Interviewer: The target is a DUF5049 domain-containing protein from Eubacteriales, with this sequence: MTDTKERIKAGVKYVASTGITNMFDSPMVQRIAFDNGYYELVNFIEEHKKEYGHLILTGDFPEDFEP

The starting design is an 81-residue minibinder: SEKKKKKIKKLIEKIEFLTMMRNNLRNSIDALIKKIAKSKKKGKGGPTDKDDIKKLLKMLKKLRPLRDEIEKLIDEAIALA

How does it sit on the target?

Designer: The structures and binding outcomes here are all predictions, with no affinity measurements behind them. Helix 1 of the binder supplies most of the interface. Its F17, L18 and M21 cover a patch formed by target V12, L55, I56, T58 and G59. Binder K14 makes a salt bridge with target D60, while binder N24 hydrogen-bonds to the target backbone. From helix 2, M59, K62 and L66 rest against target N22, F24 and L57, respectively.

Interviewer: Taking that design as the running best, what does the binder substitution K14Q do?

Designer: It is predicted to be deleterious. Lysine lies against target G59 and D60 and complements the aspartate's negative charge. Glutamine cannot be placed reliably in the model, but it is uncharged, so losing the salt bridge is a likely cause.

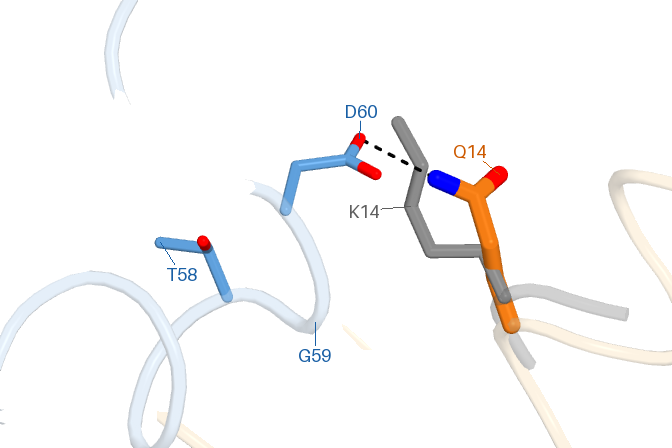
K14Q is shown with the old side chain in gray, the new one in orange, and target T58, G59 and D60 in blue. In every panel, a dashed line is a polar contact in that particular model; some don't hold up in repeat predictions, and the text doesn't count them.

Interviewer: What about K62L, on helix 2?

Designer: The prediction is neutral. Lysine touches target F24, and leucine reaches both F24 and L57. A hydrophobic side chain seems acceptable there, but the added contact brings no clear advantage, so the running best keeps lysine.

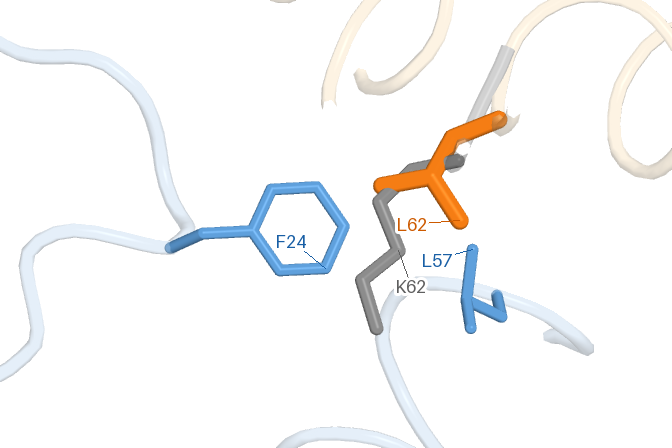
K62L is shown beside target F24 and L57.

Interviewer: How does L25I fare, on helix 1?

Designer: That design comes out behind in the prediction. Leucine leans on the ring of target F24. Isoleucine is the same size but branches closer to the backbone, which may suit the helix or the packing less well. Its placement is uncertain, so this explanation is tentative.

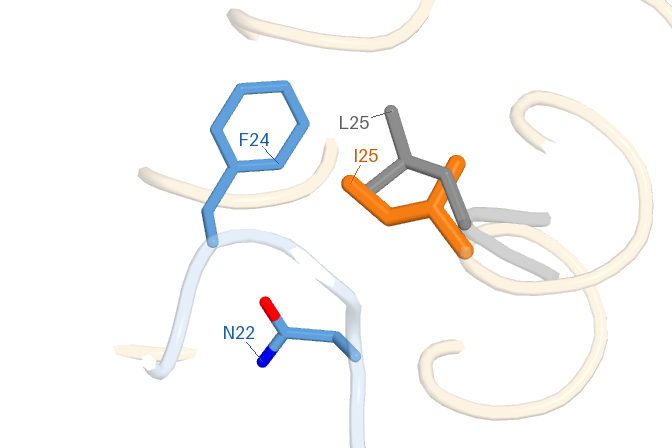
L25I appears with target N22 and F24.

Interviewer: And next door, N24D?

Designer: A large predicted loss. Asparagine hydrogen-bonds to the backbone of target A16, T21 and M23. Aspartate has a similar shape, but it carries a charge and lacks the amide group that can donate to backbone carbonyls. That probably matters, although the model gives no dependable position for it.

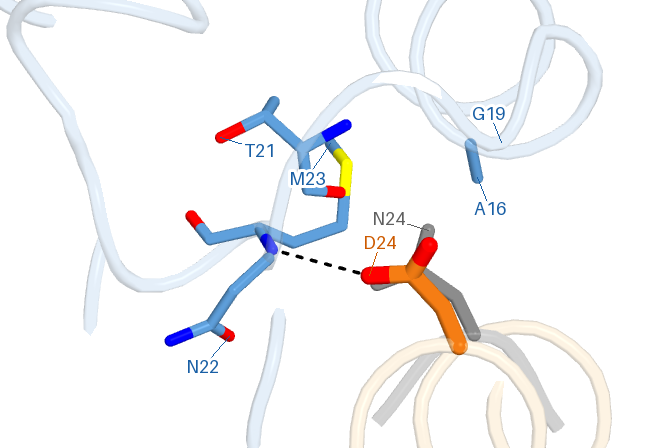
N24D is shown among target A16, G19, T21, N22 and M23.

Interviewer: What happens with E69N, on helix 2?

Designer: It brings a large predicted gain and becomes the running best. Glutamate only grazes target L57 and T58, whereas asparagine forms a hydrogen bond to the L57 backbone. The shorter, neutral amide appears to turn a marginal position into a polar anchor for this helix.

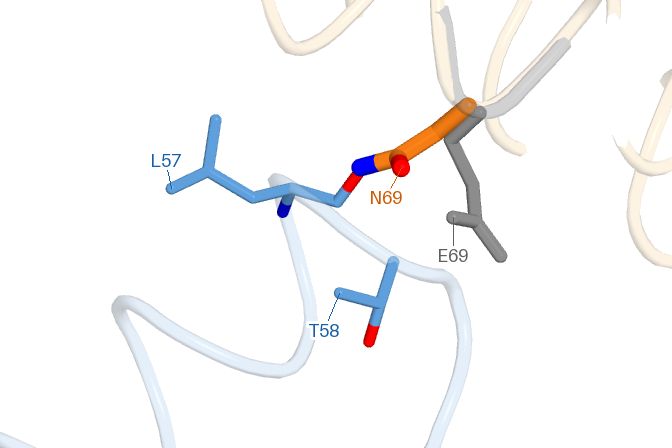
E69N is shown beside target L57 and T58.

Interviewer: With N69 in place, what does K9A do on the binder's helix 1?

Designer: It is predicted to be damaging. Neither lysine nor alanine keeps a consistent contact with the target, so the interface contacts do not explain the result. The lysine stays.

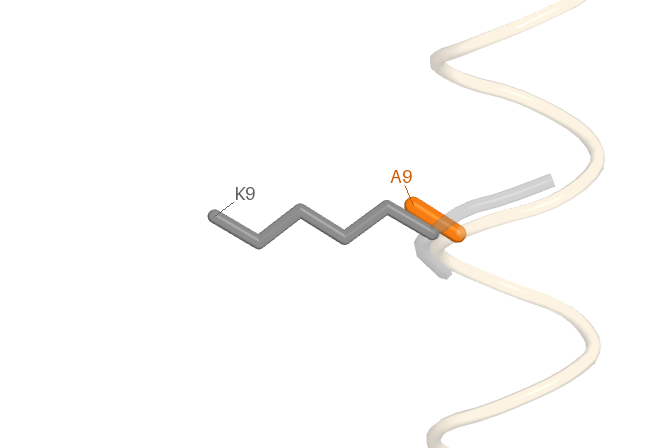
Binder K9A is shown with no target residue near enough to draw.

Interviewer: Further along that helix, what about M20I?

Designer: This design comes out ahead in the prediction, so I20 joins N69 in the running best. Both side chains lie against target K13. The differences arise nearby, where binder F17 now reaches target K9 and binder M21 reaches target A16. The less flexible isoleucine may help its neighbors settle against the surface.

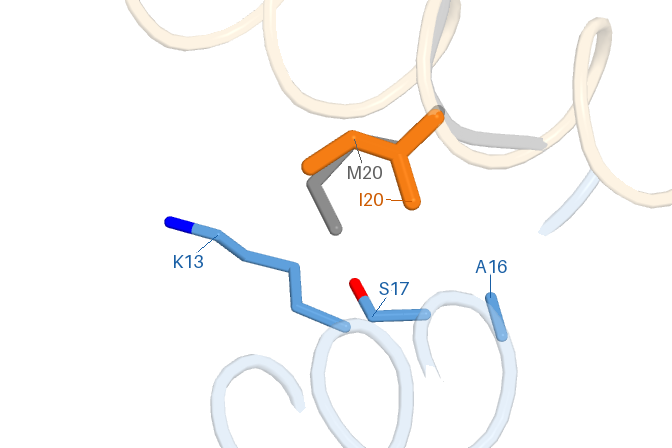
M20I appears with target K13, A16 and S17.

Interviewer: How does N69L compare?

Designer: It is predicted to be strongly deleterious. Leucine touches target T58, but its side chain cannot hydrogen-bond to the L57 backbone. Binder L18 picks up target G59, while binder K14, L25 and L66 lose target G59, F24 and L57, respectively. Hydrophobic contact seems a poor replacement for that bond.

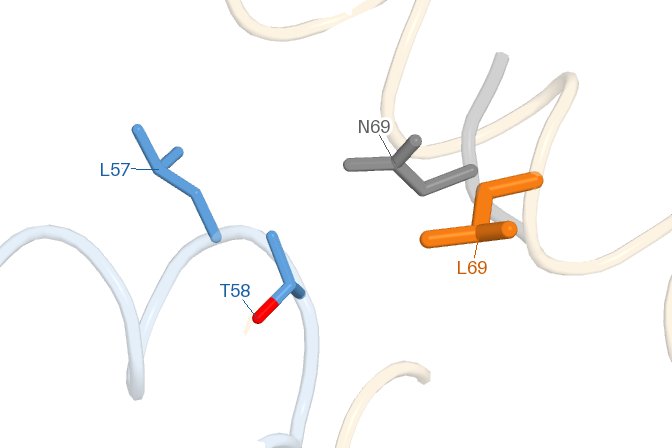
N69L is shown next to target L57 and T58.

Interviewer: What does M21F do on helix 1?

Designer: The design falls far behind in the prediction. Methionine fits against target V12, A16 and I56, and phenylalanine adds target M23. Some contacts form elsewhere too, but binder F17 loses target K9 and L55, and binder I20 loses target K13. The rigid ring probably displaces its neighbors where flexible methionine accommodates them.

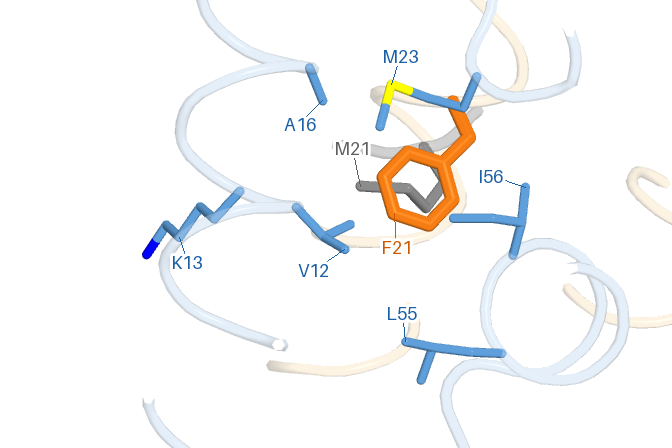
M21F is shown among target V12, A16, M23 and I56.

Interviewer: And N27I, on the same helix?

Designer: It is predicted to be tolerated, with no real change, and is not carried forward. Asparagine has no lasting target contact, and isoleucine merely brushes target G19, while binder L25 loses target F24. This position looks peripheral.

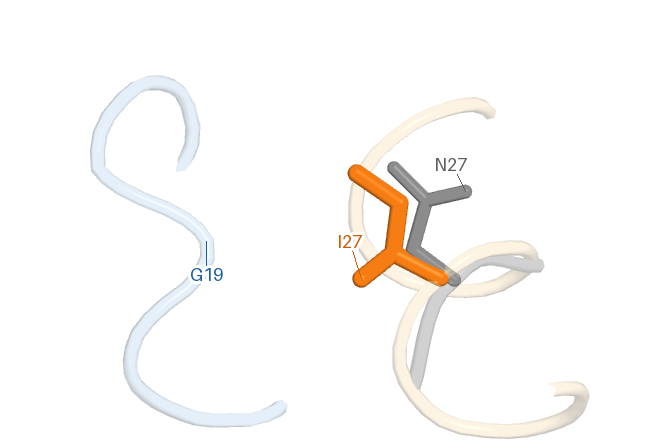
N27I appears near target G19.

Interviewer: What comes of reversing a charge with K62E?

Designer: A predicted loss. In the running best, lysine touches target F24 and L57, and glutamate does the same, so the contacts alone offer no explanation. A carboxylate on a shorter chain may be less comfortable beside those hydrophobic residues.

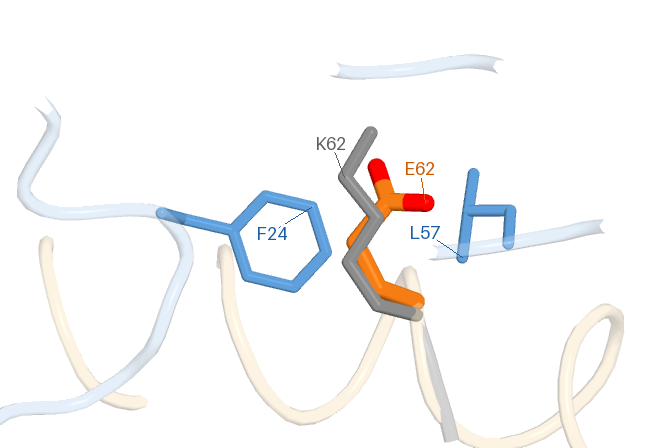
K62E is shown with target F24 and L57.

Interviewer: And K62A at the same position?

Designer: That is predicted to be beneficial, and A62 enters the running best. Alanine keeps the contact with target F24 but not L57, and binder K58 now reaches F24. The gain comes even though binder L25 loses F24 and binder N24 loses its bond to the target M23 backbone. Given that leucine is neutral and glutamate deleterious, a small side chain may let helix 2 sit better around the ring.

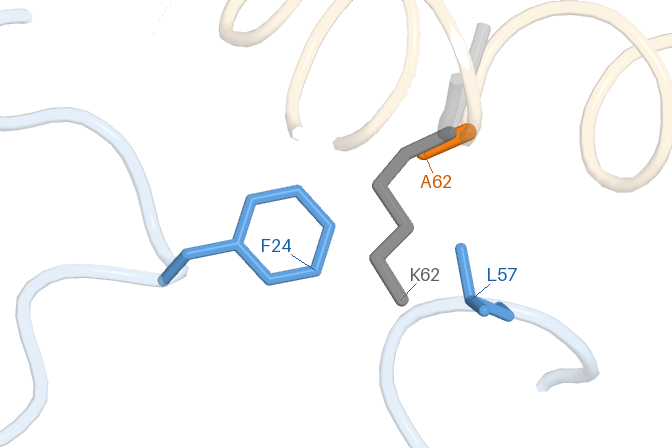
K62A appears beside target F24 and L57.

Interviewer: From that design, what does N24A do?

Designer: It comes out behind in the prediction. Alanine still touches target A16, but gives up the backbone bonds to A16 and T21 and the packing against M23. Binder I20 also loses target A16, although binder L25 regains target F24. Together with N24D, this suggests that the site favors a neutral side chain able to donate hydrogen bonds.

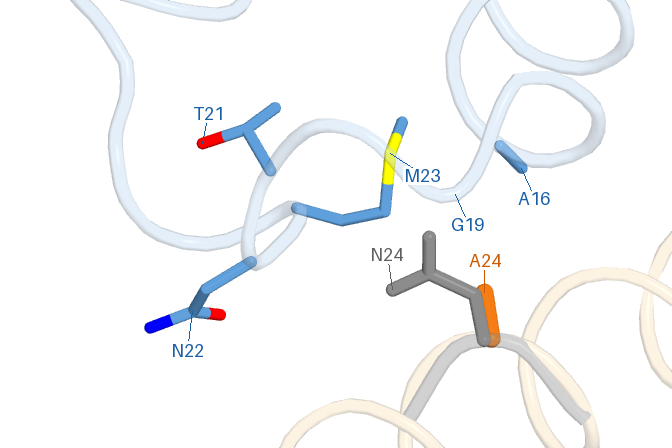
N24A is shown among target A16, G19, T21, N22 and M23.

Interviewer: How about L18F, on helix 1?

Designer: It is predicted to be highly damaging. Leucine rests against target T58 in the running best. The model leaves the phenylalanine's position unresolved, so the cause is uncertain, but the ring may be too bulky for this part of the interface.

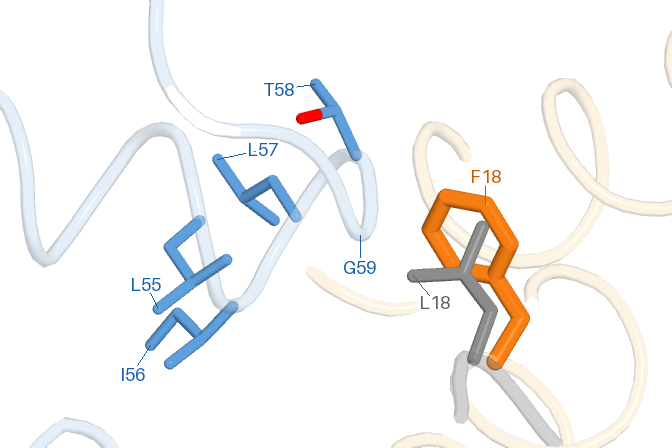
L18F appears with target L55, I56, L57, T58 and G59.

Interviewer: F17Y adds a hydroxyl group. What is the outcome?

Designer: The predicted loss is large. Phenylalanine spans target K9, V12, K13, L55 and G59. Tyrosine gains a hydrogen bond to the L55 backbone but stops packing against K13 and L55. Binder K14 also loses its packing with target G59 and D60, as does binder N24 with target M23. Accommodating the hydroxyl may shift helix 1, costing more than the new bond returns.

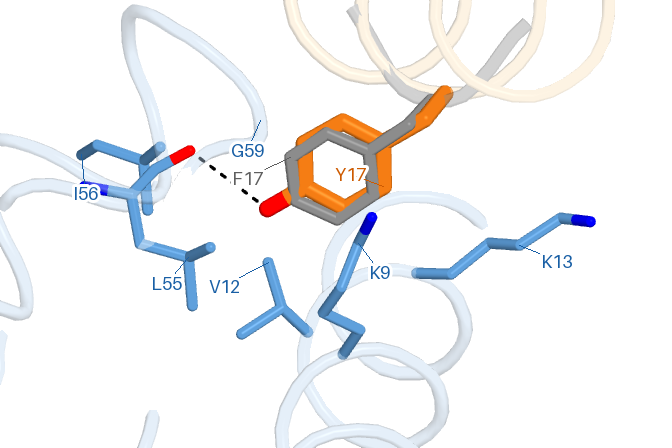
F17Y is shown among target K9, V12, K13, L55 and G59.

Interviewer: What does K14E do?

Designer: That design comes out far behind in the prediction. The salt bridge with target D60 gives way to neighboring negative charges, and new contacts from binder L18 to target L57 and G59 do not compensate. With glutamine also deleterious, the pattern points to a preference for positive charge here.

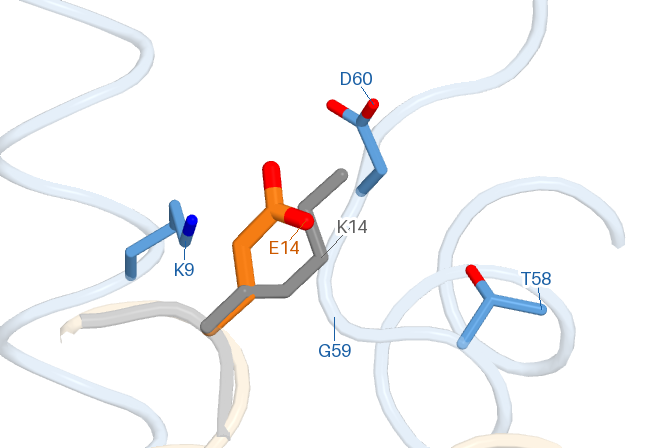
K14E appears with target K9, T58, G59 and D60.

Interviewer: How does N69T fare?

Designer: It is predicted to be deleterious. Threonine only skims target L57 and the backbone bond disappears, though binder L18 gains target G59. Threonine is polar, but probably lacks the reach or geometry of asparagine. As with glutamate and leucine, a design without that bond trails one that has it.

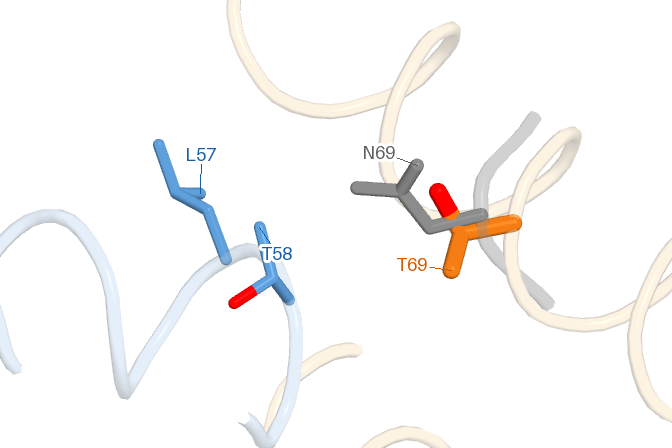
N69T is shown beside target L57 and T58.

Interviewer: And I20E?

Designer: This is a predicted loss. Isoleucine lies against target K13 and A16, whereas glutamate contacts target S17 and hydrogen-bonds to its backbone. Target K13 also loses a salt bridge with binder E16 and its packing with binder F17. Methionine and isoleucine both touch K13, so a hydrophobic side chain may help hold that lysine in place.

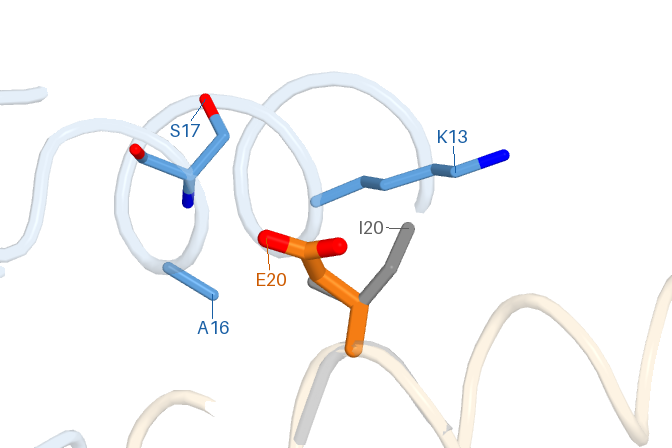
I20E is shown with target K13, A16 and S17.

Interviewer: What about M59H, on helix 2?

Designer: It is predicted to be severely damaging. Methionine nestles against target N22 and F24, and histidine hardly reaches either. Binder K58 loses target F24 as well, although binder L25 regains it. The polar ring seems unable to cover the surface as a long, pliable, nonpolar chain does.

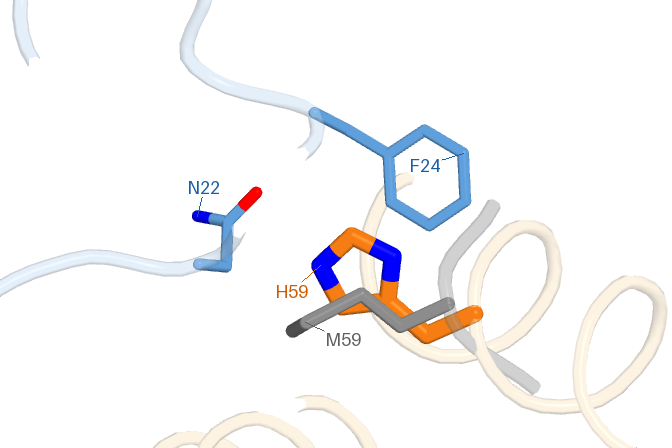
M59H appears beside target N22 and F24.

Interviewer: Which design is best overall?

Designer: The one carrying M20I/K62A/E69N, which comes out far ahead of the start in the prediction and has a confidently modelled interface. Its sequence is: SEKKKKKIKKLIEKIEFLTIMRNNLRNSIDALIKKIAKSKKKGKGGPTDKDDIKKLLKMLKALRPLRDNIEKLIDEAIALA

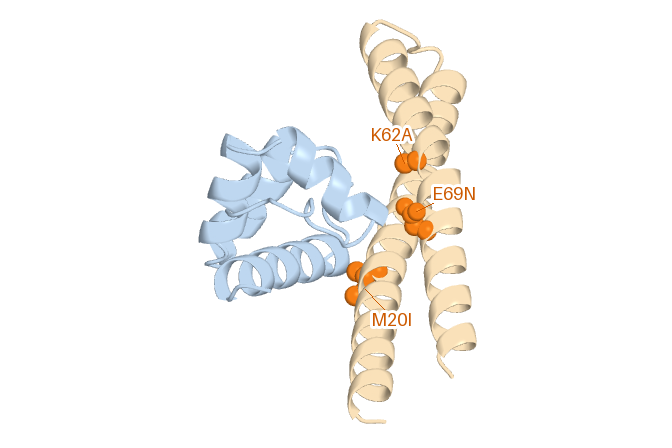
The final complex shows the target in pale blue and the binder in pale orange, with the M20I/K62A/E69N side chains as orange spheres.

Interviewer: So what does this target want from a binder?

Designer: The predictions favor a closely fitted hydrophobic face on helix 1: F17, L18, I20 and M21, set against the target surface around V12, K13, A16 and L55 through G59. Shape appears to matter, since tyrosine at 17 and phenylalanine at 18 or 21 each bring a large predicted loss. Position 20 does better with isoleucine than with methionine or glutamate, while position 25 prefers leucine to isoleucine.

Around that face, they favor a positive charge at binder position 14, opposite target D60, and asparagines at binder positions 24 and 69 to bond with the target backbone, the former at A16 and T21 and the latter at L57. Beside target F24, they favor flexible methionine at binder position 59 and small alanine at 62.

They argue against acidic side chains at binder positions 14, 20, 24 and 62, against extra bulk in the hydrophobic center, and against adding a hydrogen bond at the expense of the packing around it.